Biochemist: What is the starting design, and how does it sit?

Target, the flagellar protein FliL from Gammaproteobacteria: MLPCLSWAQDDGEEAAEEPAAAEEGEEGVPSSSAIYLPIKPAFVVNFGGPGKLRYIKAEVSVRVDSSDAANSVRHHLPYIRNNLVMLFASQTEDTVDSQAGKEALRQDALAEVRKILFEEDGLETGVVDIFFNTLIVQR

Starting minibinder: HLSPEERRERRRLRRAIAVFERLVELAILIDREGGGEEREELLEIMAEQIRLARDLVAETARAAQ

The two are predicted to dock like this:
């Protein structure tokens, strides 16, 4: 029983653990059960131009509020990934090492995802937030 | 003048071109690294960019149908 994971065996606290593939059909779910979509694989992106090489390694997830938004993200994943790669590549050491810079990066990433969904599918809403589950800057 | 569909197609092509331009940049960086850990990291990044470029081309070709 594949993702039977089937729904949320919601009486066990493990139900919170099973956001599983079965989630794709859940429309009209209350906002507290928003859908989390990891953007895989993790990003490994050099930044800072031709000088000393530095890398951003990031695990990214988006939170969407509907199956329509989830499907739109999945459908346009290559465009989303490309825009995020370009965003990470544009960073500088000064921006990515500060808390304010990391927050600005997160906001810019959210804007990129929203832009793609609007440009490709006309969706003005649906992507609620973006998270960097990890964000590591390596030299 | 361009139709809405032609504008969308041009955006998709510009995205694909940007990926290829980044591949050229990565090739230049790899050529300058003499070896070792940083060259290996750049090669892995390039491999991922090539896969992304293939996905973008496939998406653009499908949309042009």
């Amino acid at each position: 029983m594949l993702p039977c994971l089937s729904w949320a065996q919601d009486d066990g606290e493990e139900a919170a653990e099973e956001p599983a593939a079965a989630e794709e059909g859940e429309e009209g779910v209350p906002s507290s059960s928003a859908i989390y979509l990891p953007i895989k694989p993790a990003f490994v992106v050099n930044f800072g131009g031709p000088g000393k090489l530095r890398y951003i390694k990031a695990e990214v997830s988006v939170r969407v509020d509907s199956s329509d938004a989830a499907n739109s993200v999945r459908h346009h994943l290559p465009y989303i990934r490309n825009n995020l790669v370009m965003l990470f590549a544009s960073q500088t050491e000064d921006t990515v090492d500060s808390q304010a810079g990391k927050e600005a990066l997160r906001q810019d990433a959210l804007a990129e995802v929203r832009k793609i969904l609007f440009e490709e599918d006309g969706l003005e809403t649906g992507v609620v937030d973006i998270f960097f589950n990890t964000l590591i800057v390596q030299r | 003048h361009l139709s809405p569909e032609e504008r969308r197609e041009r955006r998709r092509l510009r995205r694909a071109i940007a990926v290829f331009e980044r591949l050229v940049e990565l090739a230049i960086l790899i050529d300058r690294e003499g070896g070792g850990e940083e060259r290996e990291e750049l090669l892995e990044i390039m491999a991922e960019q090539i896969r992304l470029a293939r996905d973008l081309v496939a998406e653009t070709a499908r949309a042009a149908q």

Structural biologist: Two binder helices lie against FliL. Arginines on the first pair with target Glu119 and Glu120, while the second runs from target Leu53 and Tyr55 to Pro78 and Tyr79. All structures and outcomes here are computed, not measured.

Biochemist: The first mutant has serine in place of Glu33 and phenylalanine in place of Leu42. Both originals touch target Leu53, and Leu42 also meets Asn46.

Structural biologist: The pair is predicted to diminish binding sharply. No reliable pose emerges; the ring may crowd the site, but either edit could be responsible.

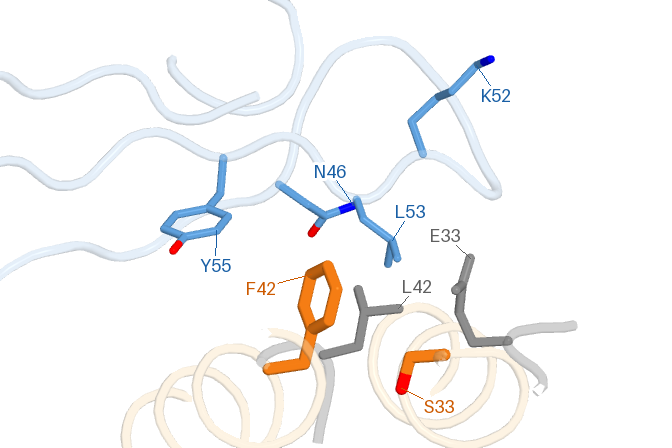
Phenylalanine in place of Leu42 and serine in place of Glu33 near target Asn46, Leu53 and Tyr55, with old side chains gray, new ones orange and target residues blue. These views use one predicted model apiece and draw its polar contacts as dashes; the discussion ignores those that don't recur across predictions.

Biochemist: What about valine in place of Glu38, which rests on target Leu53, and glutamate in place of Arg62, which grazes target His75?

Structural biologist: This is expected to be a much weaker binder. Its placement is uncertain, and those modest contacts don't explain why.

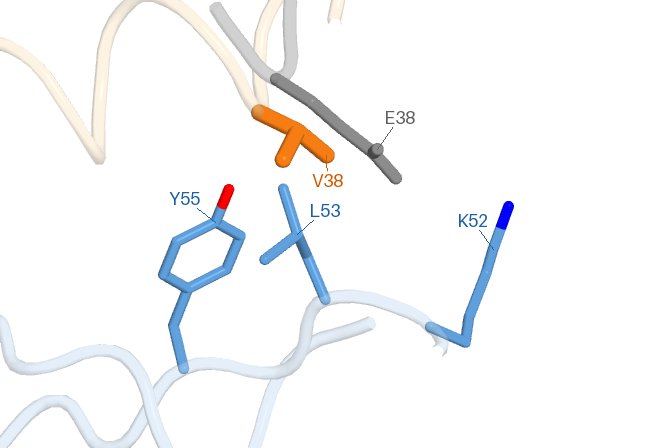
Valine in place of Glu38, overlaid on the earlier pose near target Lys52, Leu53 and Tyr55.

Biochemist: Take serine in place of Glu33 again, with arginine in place of Glu41, which lies against target Tyr55 and pairs with Lys57.

Structural biologist: That is predicted to boost binding greatly, and becomes the incumbent. Ser33 makes no lasting contact, while Arg41 keeps Tyr55 and hydrogen-bonds to the backbone of target Arg139. Its reach may help, though neither edit is isolated.

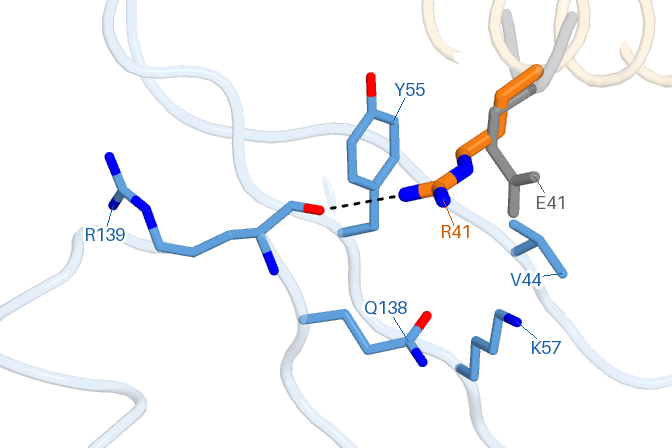
Arginine in place of Glu41, near target Tyr55, Lys57 and Arg139.

Biochemist: And glutamate in place of Arg41, with phenylalanine in place of Leu52, which contacts target Pro78, Arg81 and Asn82?

Structural biologist: Predicted binding is about unchanged, so the incumbent stays. Glu41 regains target Lys57, and Phe52 trades Arg81 for Tyr79. The edits could be offsetting each other.

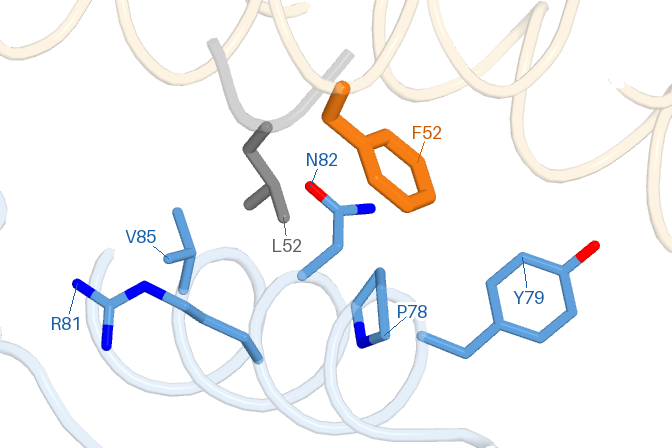
Phenylalanine in place of Leu52, near target Pro78, Tyr79, Arg81 and Asn82.

Biochemist: Next come valine in place of Glu48, which pairs with target Arg81, and tryptophan in place of Leu56, which touches target Pro78, Tyr79 and Asn82.

Structural biologist: The result is expected to be a weaker binder. Val48 loses the salt bridge, and Trp56 loses Pro78. Either the missing charge or the added bulk could matter.

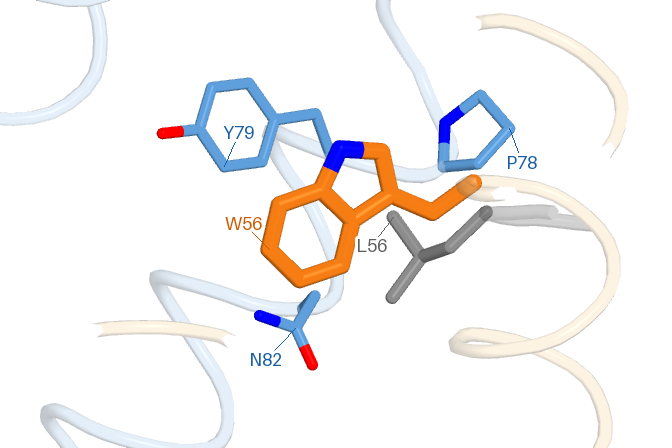
Tryptophan in place of Leu56, near target Pro78, Tyr79 and Asn82.

Biochemist: Consider arginine in place of Glu25, which has no persistent target contact, and serine in place of Arg41, the partner of target Tyr55 and Arg139.

Structural biologist: Together they are predicted to diminish binding severely. Without a dependable pose, I can't separate the charge reversal from the shortened side chain.

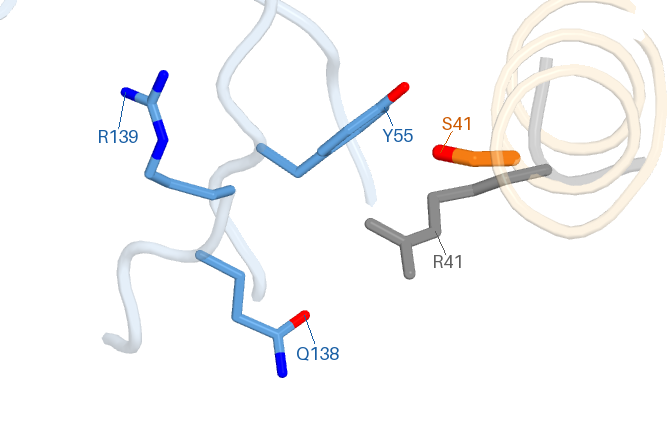
Serine in place of Arg41, overlaid on the earlier pose near target Tyr55, Gln138 and Arg139.

Biochemist: How about valine in place of Leu42, which touches target Leu53, and asparagine in place of Ile45, which sits on target Val44 and Tyr55?

Structural biologist: That mutant is expected to be a far weaker binder, with no trustworthy pose. Shrinking one side chain and making the other polar plausibly spoils a hydrophobic patch.

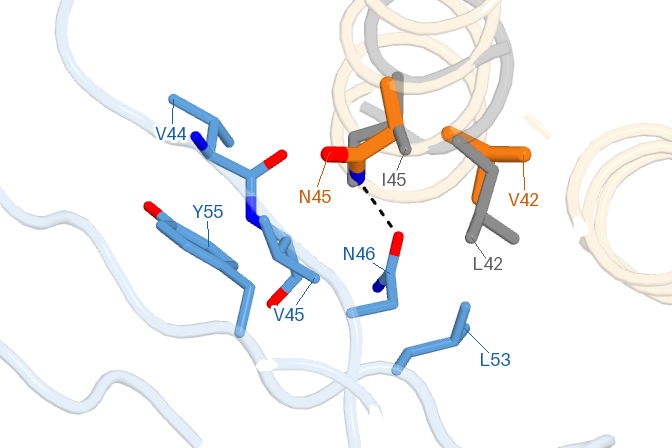
Asparagine in place of Ile45 and valine in place of Leu42, near target Val44, Leu53 and Tyr55.

Biochemist: What if the only edit is alanine in place of Arg41, beside target Tyr55 and Arg139?

Structural biologist: It is predicted to diminish binding greatly. Ala41 still touches Tyr55, but the backbone hydrogen bond goes, as do distant contacts with target His76 and Pro78. The long side chain may steady this design's seating.

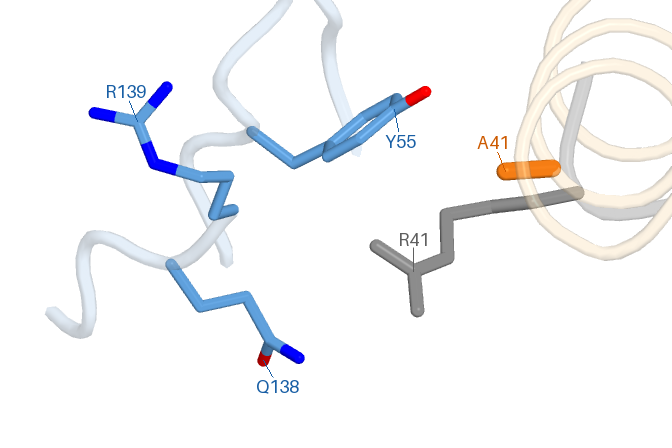
Alanine in place of Arg41, near target Tyr55, Gln138 and Arg139.

Biochemist: And at that same spot, serine in place of Arg41 alone?

Structural biologist: It too is expected to be a much weaker binder, and has no settled pose. So the earlier serine mutant's predicted loss needs no help from binder Arg25.

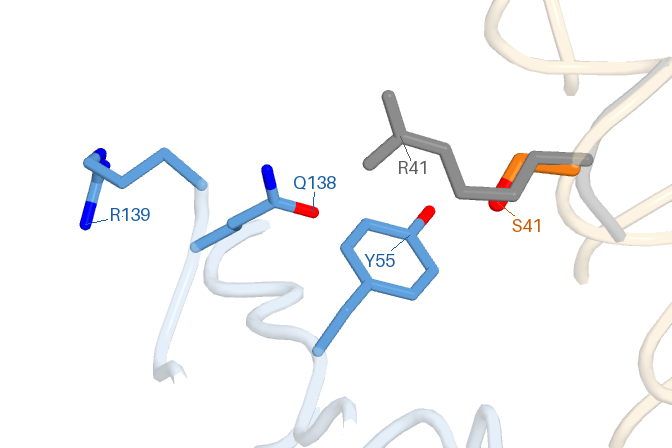
Serine in place of Arg41 as a single edit, overlaid on the earlier pose near target Tyr55 and Arg139.

Biochemist: Now tyrosine in place of Arg41, again by target Tyr55 and Arg139, with arginine in place of the noncontacting Glu25.

Structural biologist: This combination is predicted to diminish binding steeply. No convincing pose appears. A rigid ring may substitute poorly for a flexible chain, although binder Arg25 clouds that reading.

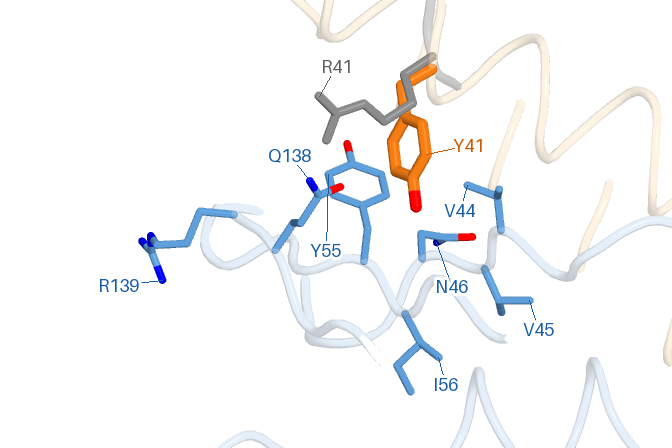
Tyrosine in place of Arg41, overlaid on the earlier pose near target Val44, Tyr55 and Arg139.

Biochemist: Then there's valine in place of Arg11, which bridges to target Glu119 and Glu120, and leucine in place of Glu38, beside target Leu53.

Structural biologist: A far weaker binder is expected, with no clear placement. Both mutants that make binder position 38 hydrophobic fare badly, so it may prefer glutamate, but each carries another edit.

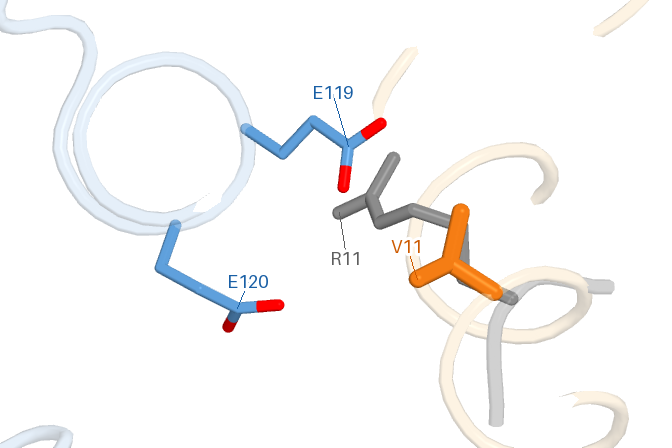
Valine in place of Arg11, near target Glu119 and Glu120.

Biochemist: What about leucine in place of Glu59, which hydrogen-bonds to target His76 and touches Tyr79?

Structural biologist: This edit is predicted to boost binding, giving a new incumbent. Leu59 nestles against target His75, His76, Pro78 and Tyr79. Those rings probably favor nonpolar contact over a carboxylate.

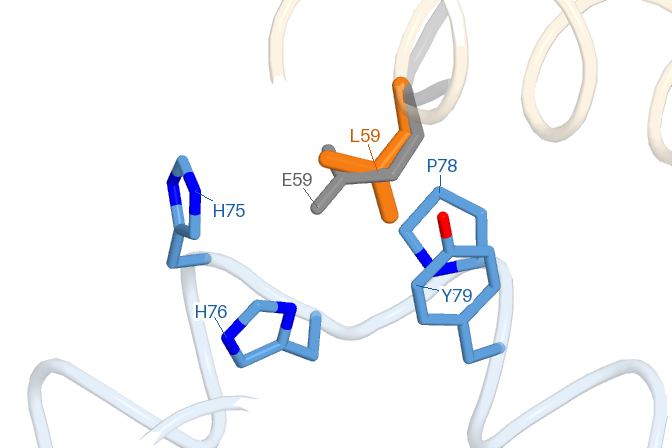
Leucine in place of Glu59, near target His75, His76, Pro78 and Tyr79.

Biochemist: Add valine in place of Ala16, which has no stable target contact, and valine in place of Leu56, against target Pro78, Tyr79 and Asn82.

Structural biologist: The mutant is expected to be a stronger binder, and both edits join the incumbent. Val56 keeps Pro78 and Tyr79 but leaves Asn82, and Val16 still makes no steady contact. The contacts don't explain the gain.

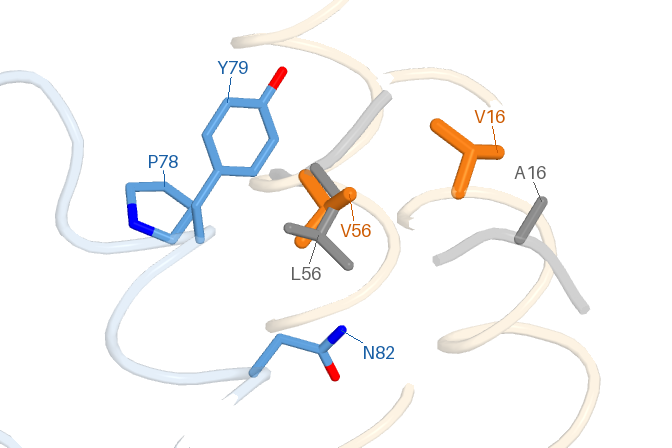
Valine in place of Leu56 and of Ala16, with target Pro78, Tyr79 and Asn82.

Biochemist: Suppose isoleucine in place of Arg22, which hydrogen-bonds to target Asn46 and touches Val85, and glutamate in place of Leu59, among those rings.

Structural biologist: The edits are predicted to diminish binding drastically, leaving the pose unresolved. One undoes a helpful edit and the other removes a hydrogen-bond donor, so both may contribute.

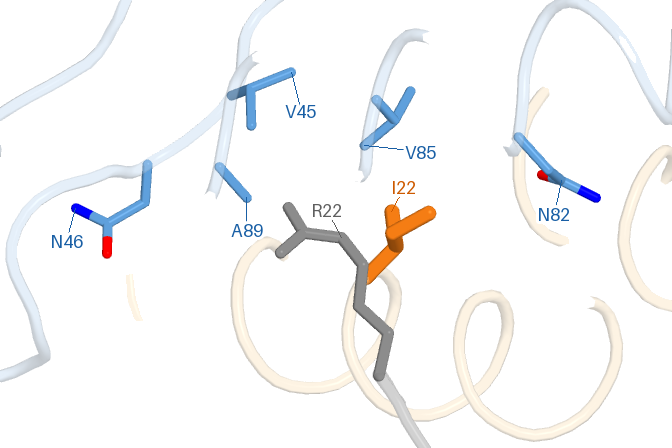
Isoleucine in place of Arg22, near target Asn46, Asn82 and Val85.

Biochemist: And leucine in place of Arg11, paired with target Glu119, plus isoleucine in place of Leu42, on target Leu53?

Structural biologist: Expected binding hardly moves, and the incumbent stands. Both new residues touch the same partners. The salt bridge disappears, but binder Arg8 now touches target Glu119 and Glu120, perhaps compensating.

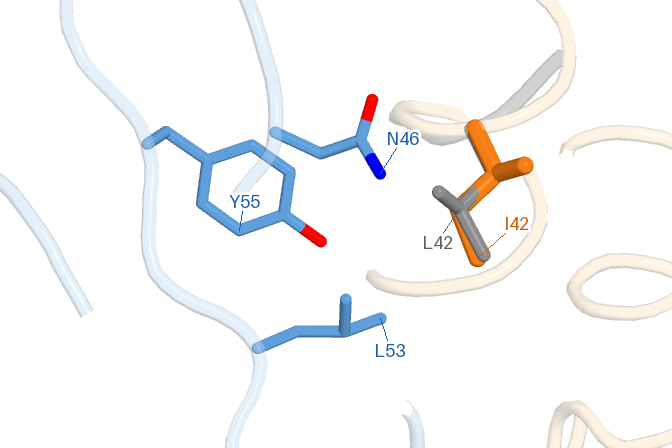
Isoleucine in place of Leu42, near target Asn46, Leu53 and Tyr55.

Biochemist: What of glycine in place of Arg41, at target Tyr55 and Arg139, with serine in place of Asp55, on target Pro78?

Structural biologist: Binding is predicted to stay about level, so neither is adopted. Ser55 keeps Pro78, while Gly41 loses its contacts. That is surprising after alanine and serine; the intervening edits or Ser55 may reduce reliance on Arg41.

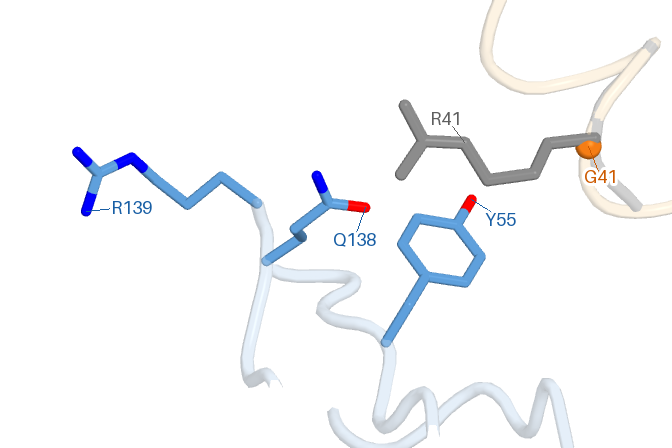
Glycine in place of Arg41, near target Tyr55, Gln138 and Arg139.

Biochemist: Then aspartate in place of Arg51, which has no regular target contact, and alanine in place of Leu59, against target His75, His76, Pro78 and Tyr79?

Structural biologist: This is expected to be neither a stronger nor a weaker binder, so the incumbent remains. Asp51 finds no partner. Ala59 keeps Pro78 and Tyr79, and binder Thr60 gains a backbone hydrogen bond to Tyr79, so a smaller nonpolar residue may suffice.

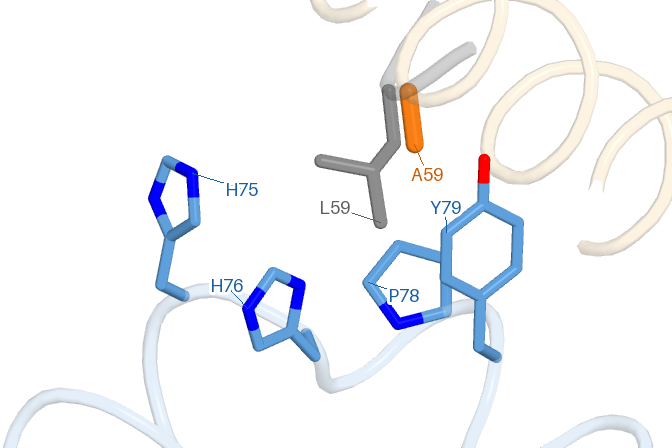
Alanine in place of Leu59, near target His75, His76, Pro78 and Tyr79.

Biochemist: Which design is best overall?

Structural biologist: The one carrying Val16, Ser33, Arg41, Val56 and Leu59. It is expected to be a far stronger binder than the start, with a confidently modelled interface.

Final sequence: HLSPEERRERRRLRRVIAVFERLVELAILIDRSGGGEERERLLEIMAEQIRLARDVVALTARAAQ

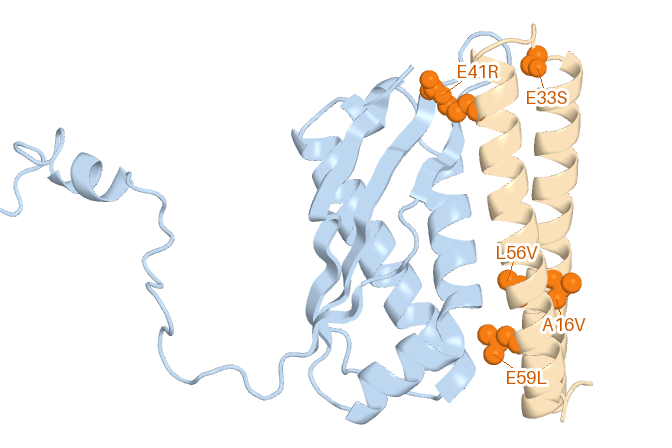
The final complex, with the target pale blue, the binder pale orange and side chains that differ from the start as orange spheres.

Biochemist: So what does FliL want from a binder?

Structural biologist: The predictions favor two nonpolar patches: binder Leu42 and Ile45 against target Val44, Leu53 and Tyr55, and binder Leu52, Val56 and Leu59 around target Pro78 and Tyr79. They also favor arginine at binder position 41, reaching target Arg139, though its importance depends on context. The best design keeps binder Arg22 at target Asn46, and Arg12 and Arg15 by the target's acidic pair, where binder Arg11 appears replaceable.

They disfavor glutamate at binder position 59 and, in the background tested, alanine or serine at 41. More tentatively, since these come only in pairs, they argue against aromatic bulk at 42 or 56, a polar residue at 45, and hydrophobic replacements at 22, 38 or 48.